An arginine on a helix, its charged side chain set among leucines, isoleucines and alanines, distinguishes one face of 2-C-methyl-D-erythritol 2,4-cyclodiphosphate synthase from Porphyromonas gingivalis. This enzyme is the target of a 123-residue nanobody. Every structure described here is a computational prediction, and every outcome is calculated from the modelled interface rather than measured.

The target sequence is: MKKPFRIGFGFDVHRLSEGYPLWMGGVRLEHSKGLEGHSDADVLIHAICDALLGAAALRDIGYHFPPSDPQYKGIDSKILLARAMELVRSQGYELGNIDATIAAEQPKLNPHIPDMQRVLAEVIQVEVSDISLKATTTEKLGFTGREEGISAYAVALLIAAV

The starting nanobody is: EVQLVESGGRLVRTGGSLRLSCAASGFTESIFIVGWFRQAPGKEREVVAAIVPRIGLPTHASFVKGRFTISRDNAKNTVYLQMNSLKPEDTAVYYCAAVARLTLTFDIRFDYWGQGTQVTVSS

Co-folded model of the target and the binder:
Amino acid sequence: MKKPFRIGFGFDVHRLSEGYPLWMGGVRLEHSKGLEGHSDADVLIHAICDALLGAAALRDIGYHFPPSDPQYKGIDSKILLARAMELVRSQGYELGNIDATIAAEQPKLNPHIPDMQRVLAEVIQVEVSDISLKATTTEKLGFTGREEGISAYAVALLIAAV
Amino acid sequence: EVQLVESGGRLVRTGGSLRLSCAASGFTESIFIVGWFRQAPGKEREVVAAIVPRIGLPTHASFVKGRFTISRDNAKNTVYLQMNSLKPEDTAVYYCAAVARLTLTFDIRFDYWGQGTQVTVSS
Repeated sequence: MKKPFRIGFGFDVHRLSEGYPLWMGGVRLEHSKGLEGHSDADVLIHAICDALLGAAALRDIGYHFPPSDPQYKGIDSKILLARAMELVRSQGYELGNIDATIAAEQPKLNPHIPDMQRVLAEVIQVEVSDISLKATTTEKLGFTGREEGISAYAVALLIAAV
Repeated sequence: EVQLVESGGRLVRTGGSLRLSCAASGFTESIFIVGWFRQAPGKEREVVAAIVPRIGLPTHASFVKGRFTISRDNAKNTVYLQMNSLKPEDTAVYYCAAVARLTLTFDIRFDYWGQGTQVTVSS
């Protein structure tokens, strides 16, 4: 019998710079800076993908999508999330829940969390209540407080489907 | 094996519209992502749009700026690219490509490609 539960943790960080769009949880946010990366640099989705992959013991996004591989240029992070869930399900697991935190000084994320939850739930094909998102500052400390980058942390619980 | 056949490419005037079709056949249950790519002469191939047909999740490259829309008809195993407000720089060979869902690794690789269909946008 497969283990009835598996847990995964994901962490990601991207540099915050002028001239880039800001994608967070599959939602485009208006802000003077955005996140740098080879994709849309959606730090929350990437952390969630790493949690899902970790729970399945499949390493992380970087292992699967090396930055140097041009075939992944322009791929939307929602597609990566859909792929991570397809792989999880192909191994006989369903999502139990996700709990995630975004650490950012600016912009203020709380007003956008409900939209992010709906987008993520749609991509994963689960209930909005299975996805908990939270935002916090680091009290103006460190690179987060200096608005040099945004980080995200995610935990995912998988439940054996059959 | 999966086979992909594009159709609909032709000559259109600037500002015109065109719909491309990508019909899939063979082991279509294995298809996870269908993408539209284009390649202009002397340029590298680039992604235009992609969709996860099973859930209808579309994505579009930023350079299309809402002019192009990818969609699906799962009953016909067909994916469409609606191209509006066409510009001469949209002139290219357009390719349909697919990613298989049957892997034990987390991989997004377009292993199946169509032959391409020519789109020409005149001034």

Numbering runs sequentially along each chain, not by an antibody scheme, and the target's arginine is R83. Each step is compared with the incumbent, the best design so far.

The first step is L104G, in the binder's CDR3. The starting design cannot be placed reliably on the target, so the leucine has no assignable partners. Predicted binding is essentially unchanged, and the glycine variant's placement is also uncertain.

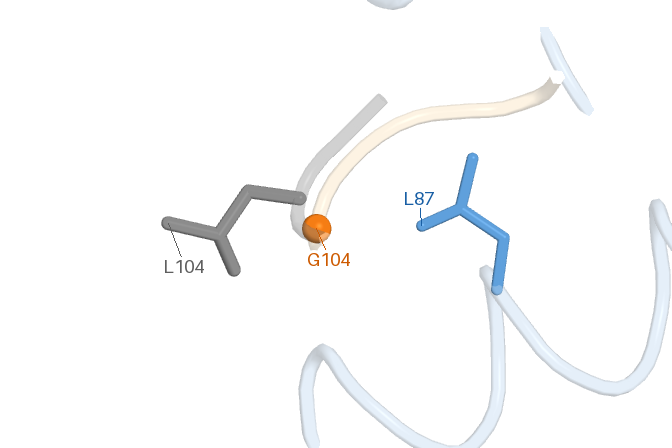
L104G near target L87, with the old side chain in gray, the new residue in orange and the target's residues in blue. These views use one predicted model apiece and draw its polar contacts as dashes; the text goes by what most predictions agree on, which may be fewer bonds.

F106N exchanges a CDR3 phenylalanine, whose contacts are likewise unresolved, for a small amide. The swap is predicted to impair binding. No dependable arrangement emerges, although the loss of a large nonpolar surface is a plausible cause.

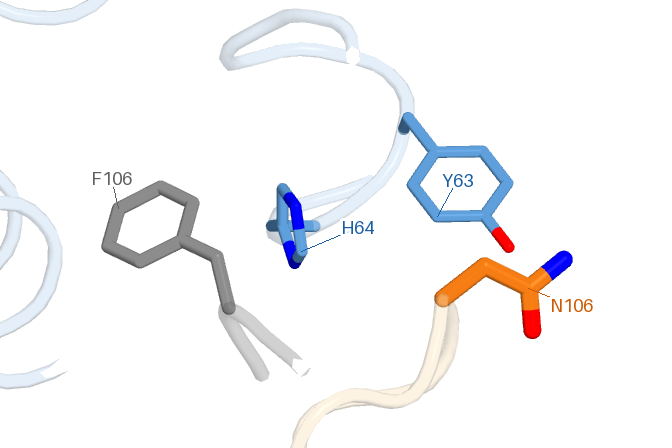
F106N beside target Y63 and H64, with the old binder superimposed on the new pose.

L104Y+D107L introduces an aromatic ring and removes a negative charge, at CDR3 positions with no established partners. The pair performs about as well as the incumbent in silico. The complex remains ill defined, and the separate effects are unknown.

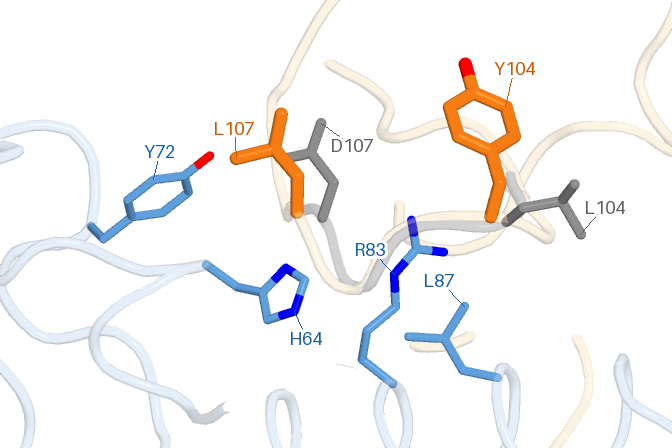
L104Y+D107L with target H64, Y72, R83 and L87.

T59F+L104I enlarges a CDR2 threonine and reshapes the CDR3 leucine, neither having known contacts at this stage. The calculation disfavors the combination. With both swaps made together and no trustworthy placement, the cost cannot be assigned to either.

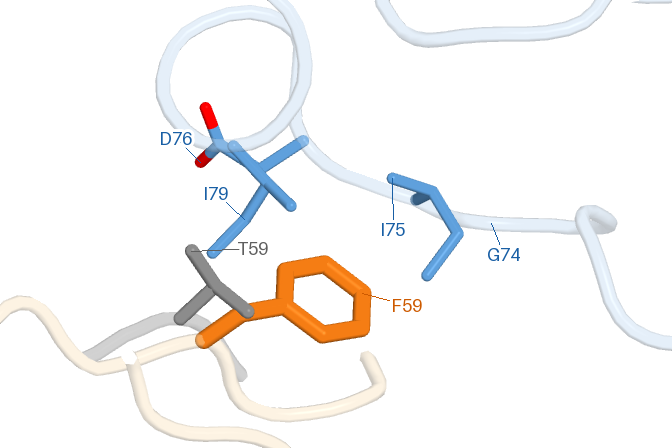
The T59F swap with target G74, I75, D76 and I79.

T105N trades a CDR3 threonine of undetermined contacts for another small polar residue. Predicted binding stays level. The nanobody still has no settled position, and the starting design remains the incumbent.

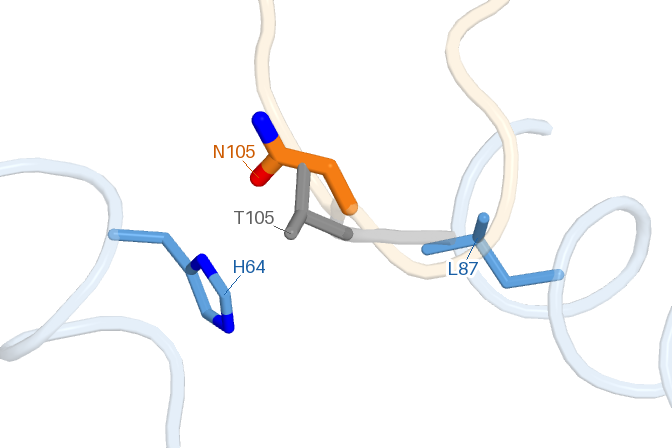
T105N with target H64 and L87.

A100S adds a hydroxyl to a CDR3 alanine whose partners are also unknown. It is predicted to improve binding and is carried forward. The complex is now modelled with confidence, and S100 forms a backbone hydrogen bond with target R83. Such a bond need not involve the hydroxyl, so serine may help indirectly, by steadying the loop in a suitable shape.

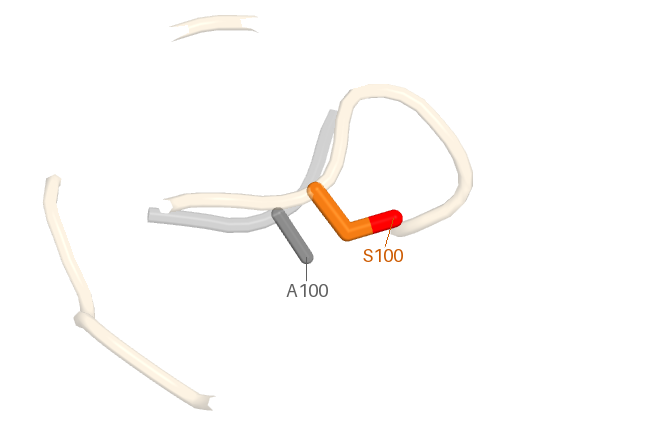
A100S, with no target residue near enough to be drawn.

F106D puts a carboxylate in place of the phenylalanine ring. In the new incumbent, F106 nestles among target L53, H64, F65, R83, A84 and L87 and makes a backbone hydrogen bond to H64. Predicted binding is sharply reduced. The nanobody loses its defined placement, probably because aspartate cannot fill this largely hydrophobic pocket and its charge is costly to remove from water.

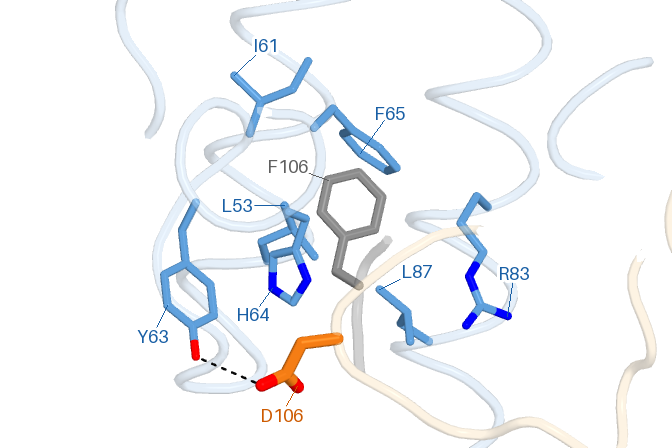
F106D with target L53, I61, Y63, H64, F65, R83 and L87.

I33L shifts the branch point of a CDR1 side chain that rests against target I79. The swap is predicted to boost binding greatly and joins A100S in the incumbent. L33 still meets I79, while binder T59 gains a hydrogen bond to target D76 and binder I108 loses contact with target L80. Leucine may let the neighbouring loops seat better, but these contacts alone do not explain so large a gain.

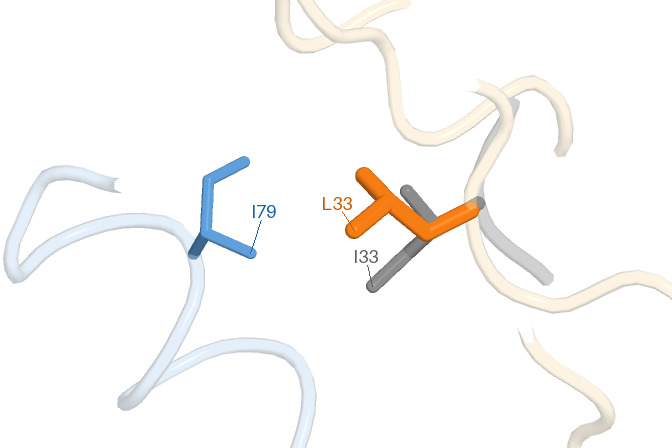
I33L beside target I79.

T105S removes a methyl group from a residue that only grazes target R83 and L87. The calculation finds little difference, and the incumbent stands. S105 makes a backbone hydrogen bond to R83. Together with T105N, this suggests that the position accepts various small polar side chains.

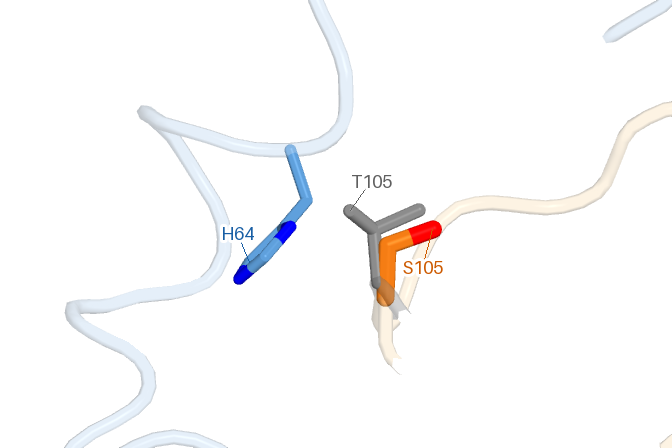
T105S with target H64.

L57F places a ring in CDR2, where leucine lies against target K78, I79 and V123. The variant underperforms in silico. F57 keeps K78 and V123 but gives up I79. Elsewhere, binder T103 gains a backbone hydrogen bond to target R83, while binder T59 loses its bond to target D76 and binder I108 its backbone bond to target Y72. The bulkier ring probably nudges the nanobody out of its earlier fit.

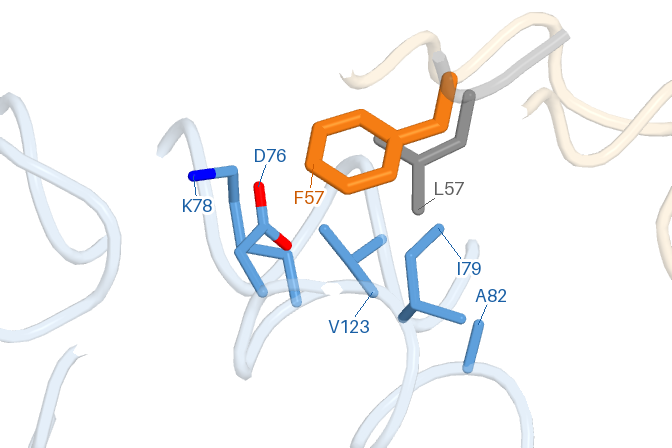
L57F with target D76, K78, I79, A82 and V123.

R101K alters the CDR3 residue that forms a salt bridge with target E86. Predicted binding is about the same, so arginine stays. Lysine preserves the bridge and also leans against E86, implying that the positive charge matters more than the group carrying it.

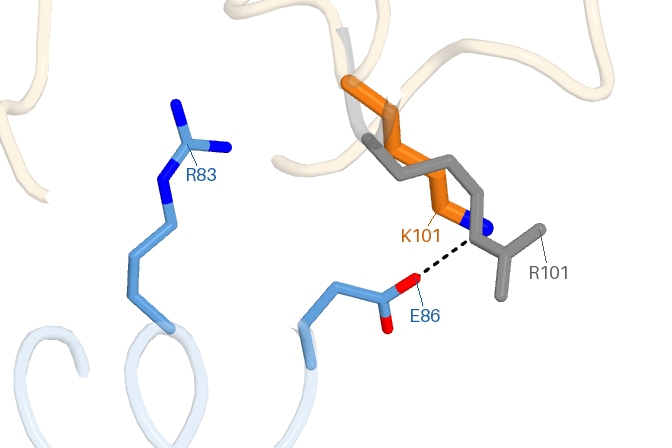
R101K with target R83 and E86.

L104I, now on its own, changes a leucine that brushes target L58. The swap is neutral in the calculation and is not retained. Isoleucine makes only marginal contact, with target L87. A peripheral role would fit both this result and L104G. It also hints that T59F caused the earlier paired loss, though that step used a different background.

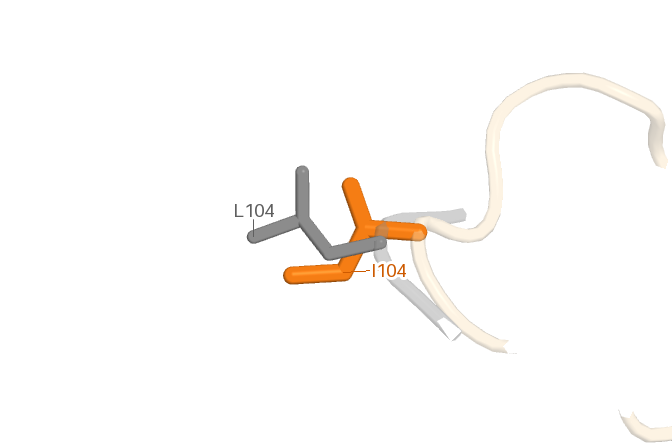
L104I, with no target residue within drawing range.

F32I+D107G changes CDR1 and CDR3 together. Binder F32 covers target A82, R83 and E86, and binder D107 makes a backbone hydrogen bond to R83. The pair is predicted to diminish binding severely, and the complex is no longer reliably defined. Isoleucine may cover the helix less well than a flat ring, and glycine may loosen the loop, but neither effect is isolated.

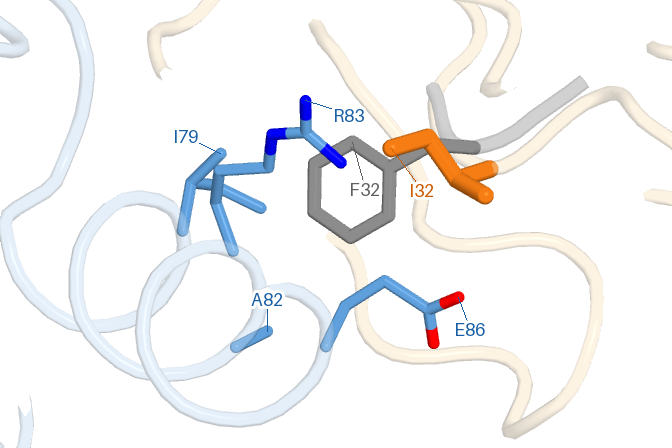
The F32I swap with target I79, A82, R83 and E86.

F106H substitutes a smaller, more polar ring for the phenylalanine, now enclosed by target L53, I61, H64, F65, L80, R83, A84 and L87. It is disfavored by the calculation. H106 lies against target Y63 instead, and binder S100 and T103 lose their hydrogen bonds to R83. Since asparagine, aspartate and histidine all reduce predicted binding, the pocket appears to need hydrophobic bulk, which may also hold CDR3 in register with R83.

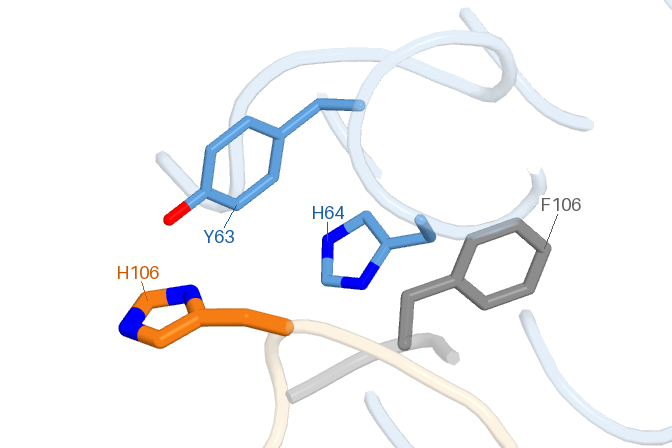
F106H beside target Y63 and H64, with the old binder overlaid on the new pose.

R54N+F110Y removes a charge from CDR2 and adds a hydroxyl to CDR3. Binder R54 has slight contact with target E86, as does binder F110 with target Q71 and I75. The variant outperforms the incumbent in silico, and both swaps are kept. Neither new residue touches the target consistently, but binder I108 gains contact with target I75. The benefit may therefore be indirect, and it cannot be credited to either swap alone.

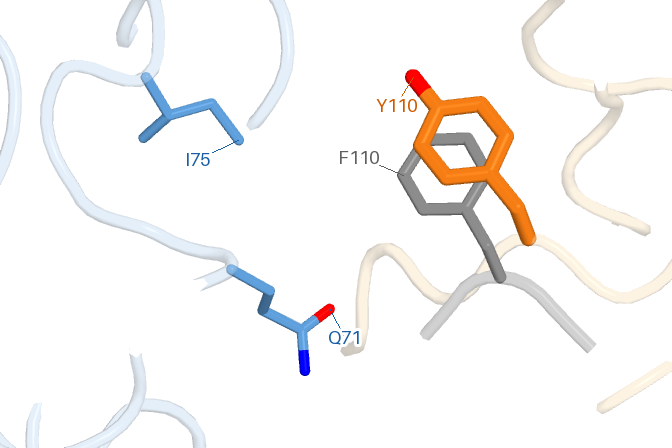
The F110Y swap with target Q71 and I75.

The best design overall is I33L+R54N+A100S+F110Y, with a confidently modelled interface and predicted binding far better than that of the start.

Its sequence is: EVQLVESGGRLVRTGGSLRLSCAASGFTESIFLVGWFRQAPGKEREVVAAIVPNIGLPTHASFVKGRFTISRDNAKNTVYLQMNSLKPEDTAVYYCAAVSRLTLTFDIRYDYWGQGTQVTVSS

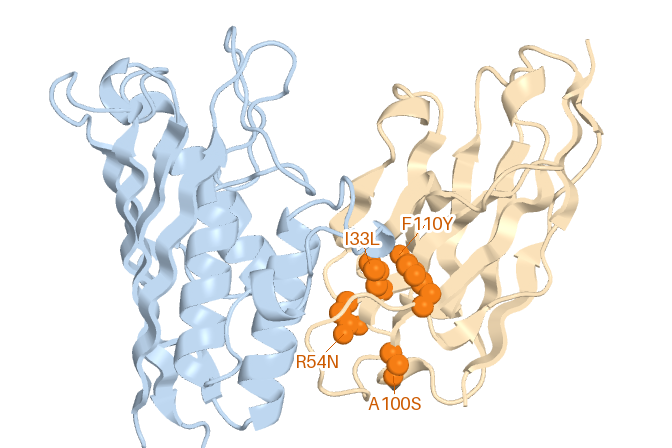
The whole final complex, with the target in pale blue, the binder in pale orange and the side chains that differ from the start as orange spheres.

Against this target, the predictions favor a binder that fills the hydrophobic pocket and surrounds the adjacent arginine with hydrogen bonds. Binder position 106 calls for a large nonpolar side chain, with phenylalanine reaching target L53, H64, F65, L80, R83, A84 and L87. Target R83 is held by a hydrogen bond from binder T103 and backbone bonds from S100, T105 and D107, with serine preferred to alanine at 100. A positive residue at binder position 101, arginine or lysine, pairs with target E86, while binder I108 supplies nonpolar contact with target Y72, I75 and R83.

Outside CDR3, the predictions strongly favor leucine over isoleucine at binder position 33, against target I79, and favor leucine over phenylalanine at 57, against target K78 and V123. The best model also has binder F32 across the target helix, binder I55 against target V123 and Q125, and binder T59 bonded to target D76, although no single swap tests these positions. Binder positions 104 and 105 appear tolerant, and N54 and Y110 are supported only as a pair. The changes to avoid, by these calculations, are polar or charged residues at 106, extra bulk at 57, and the combinations T59F+L104I and F32I+D107G.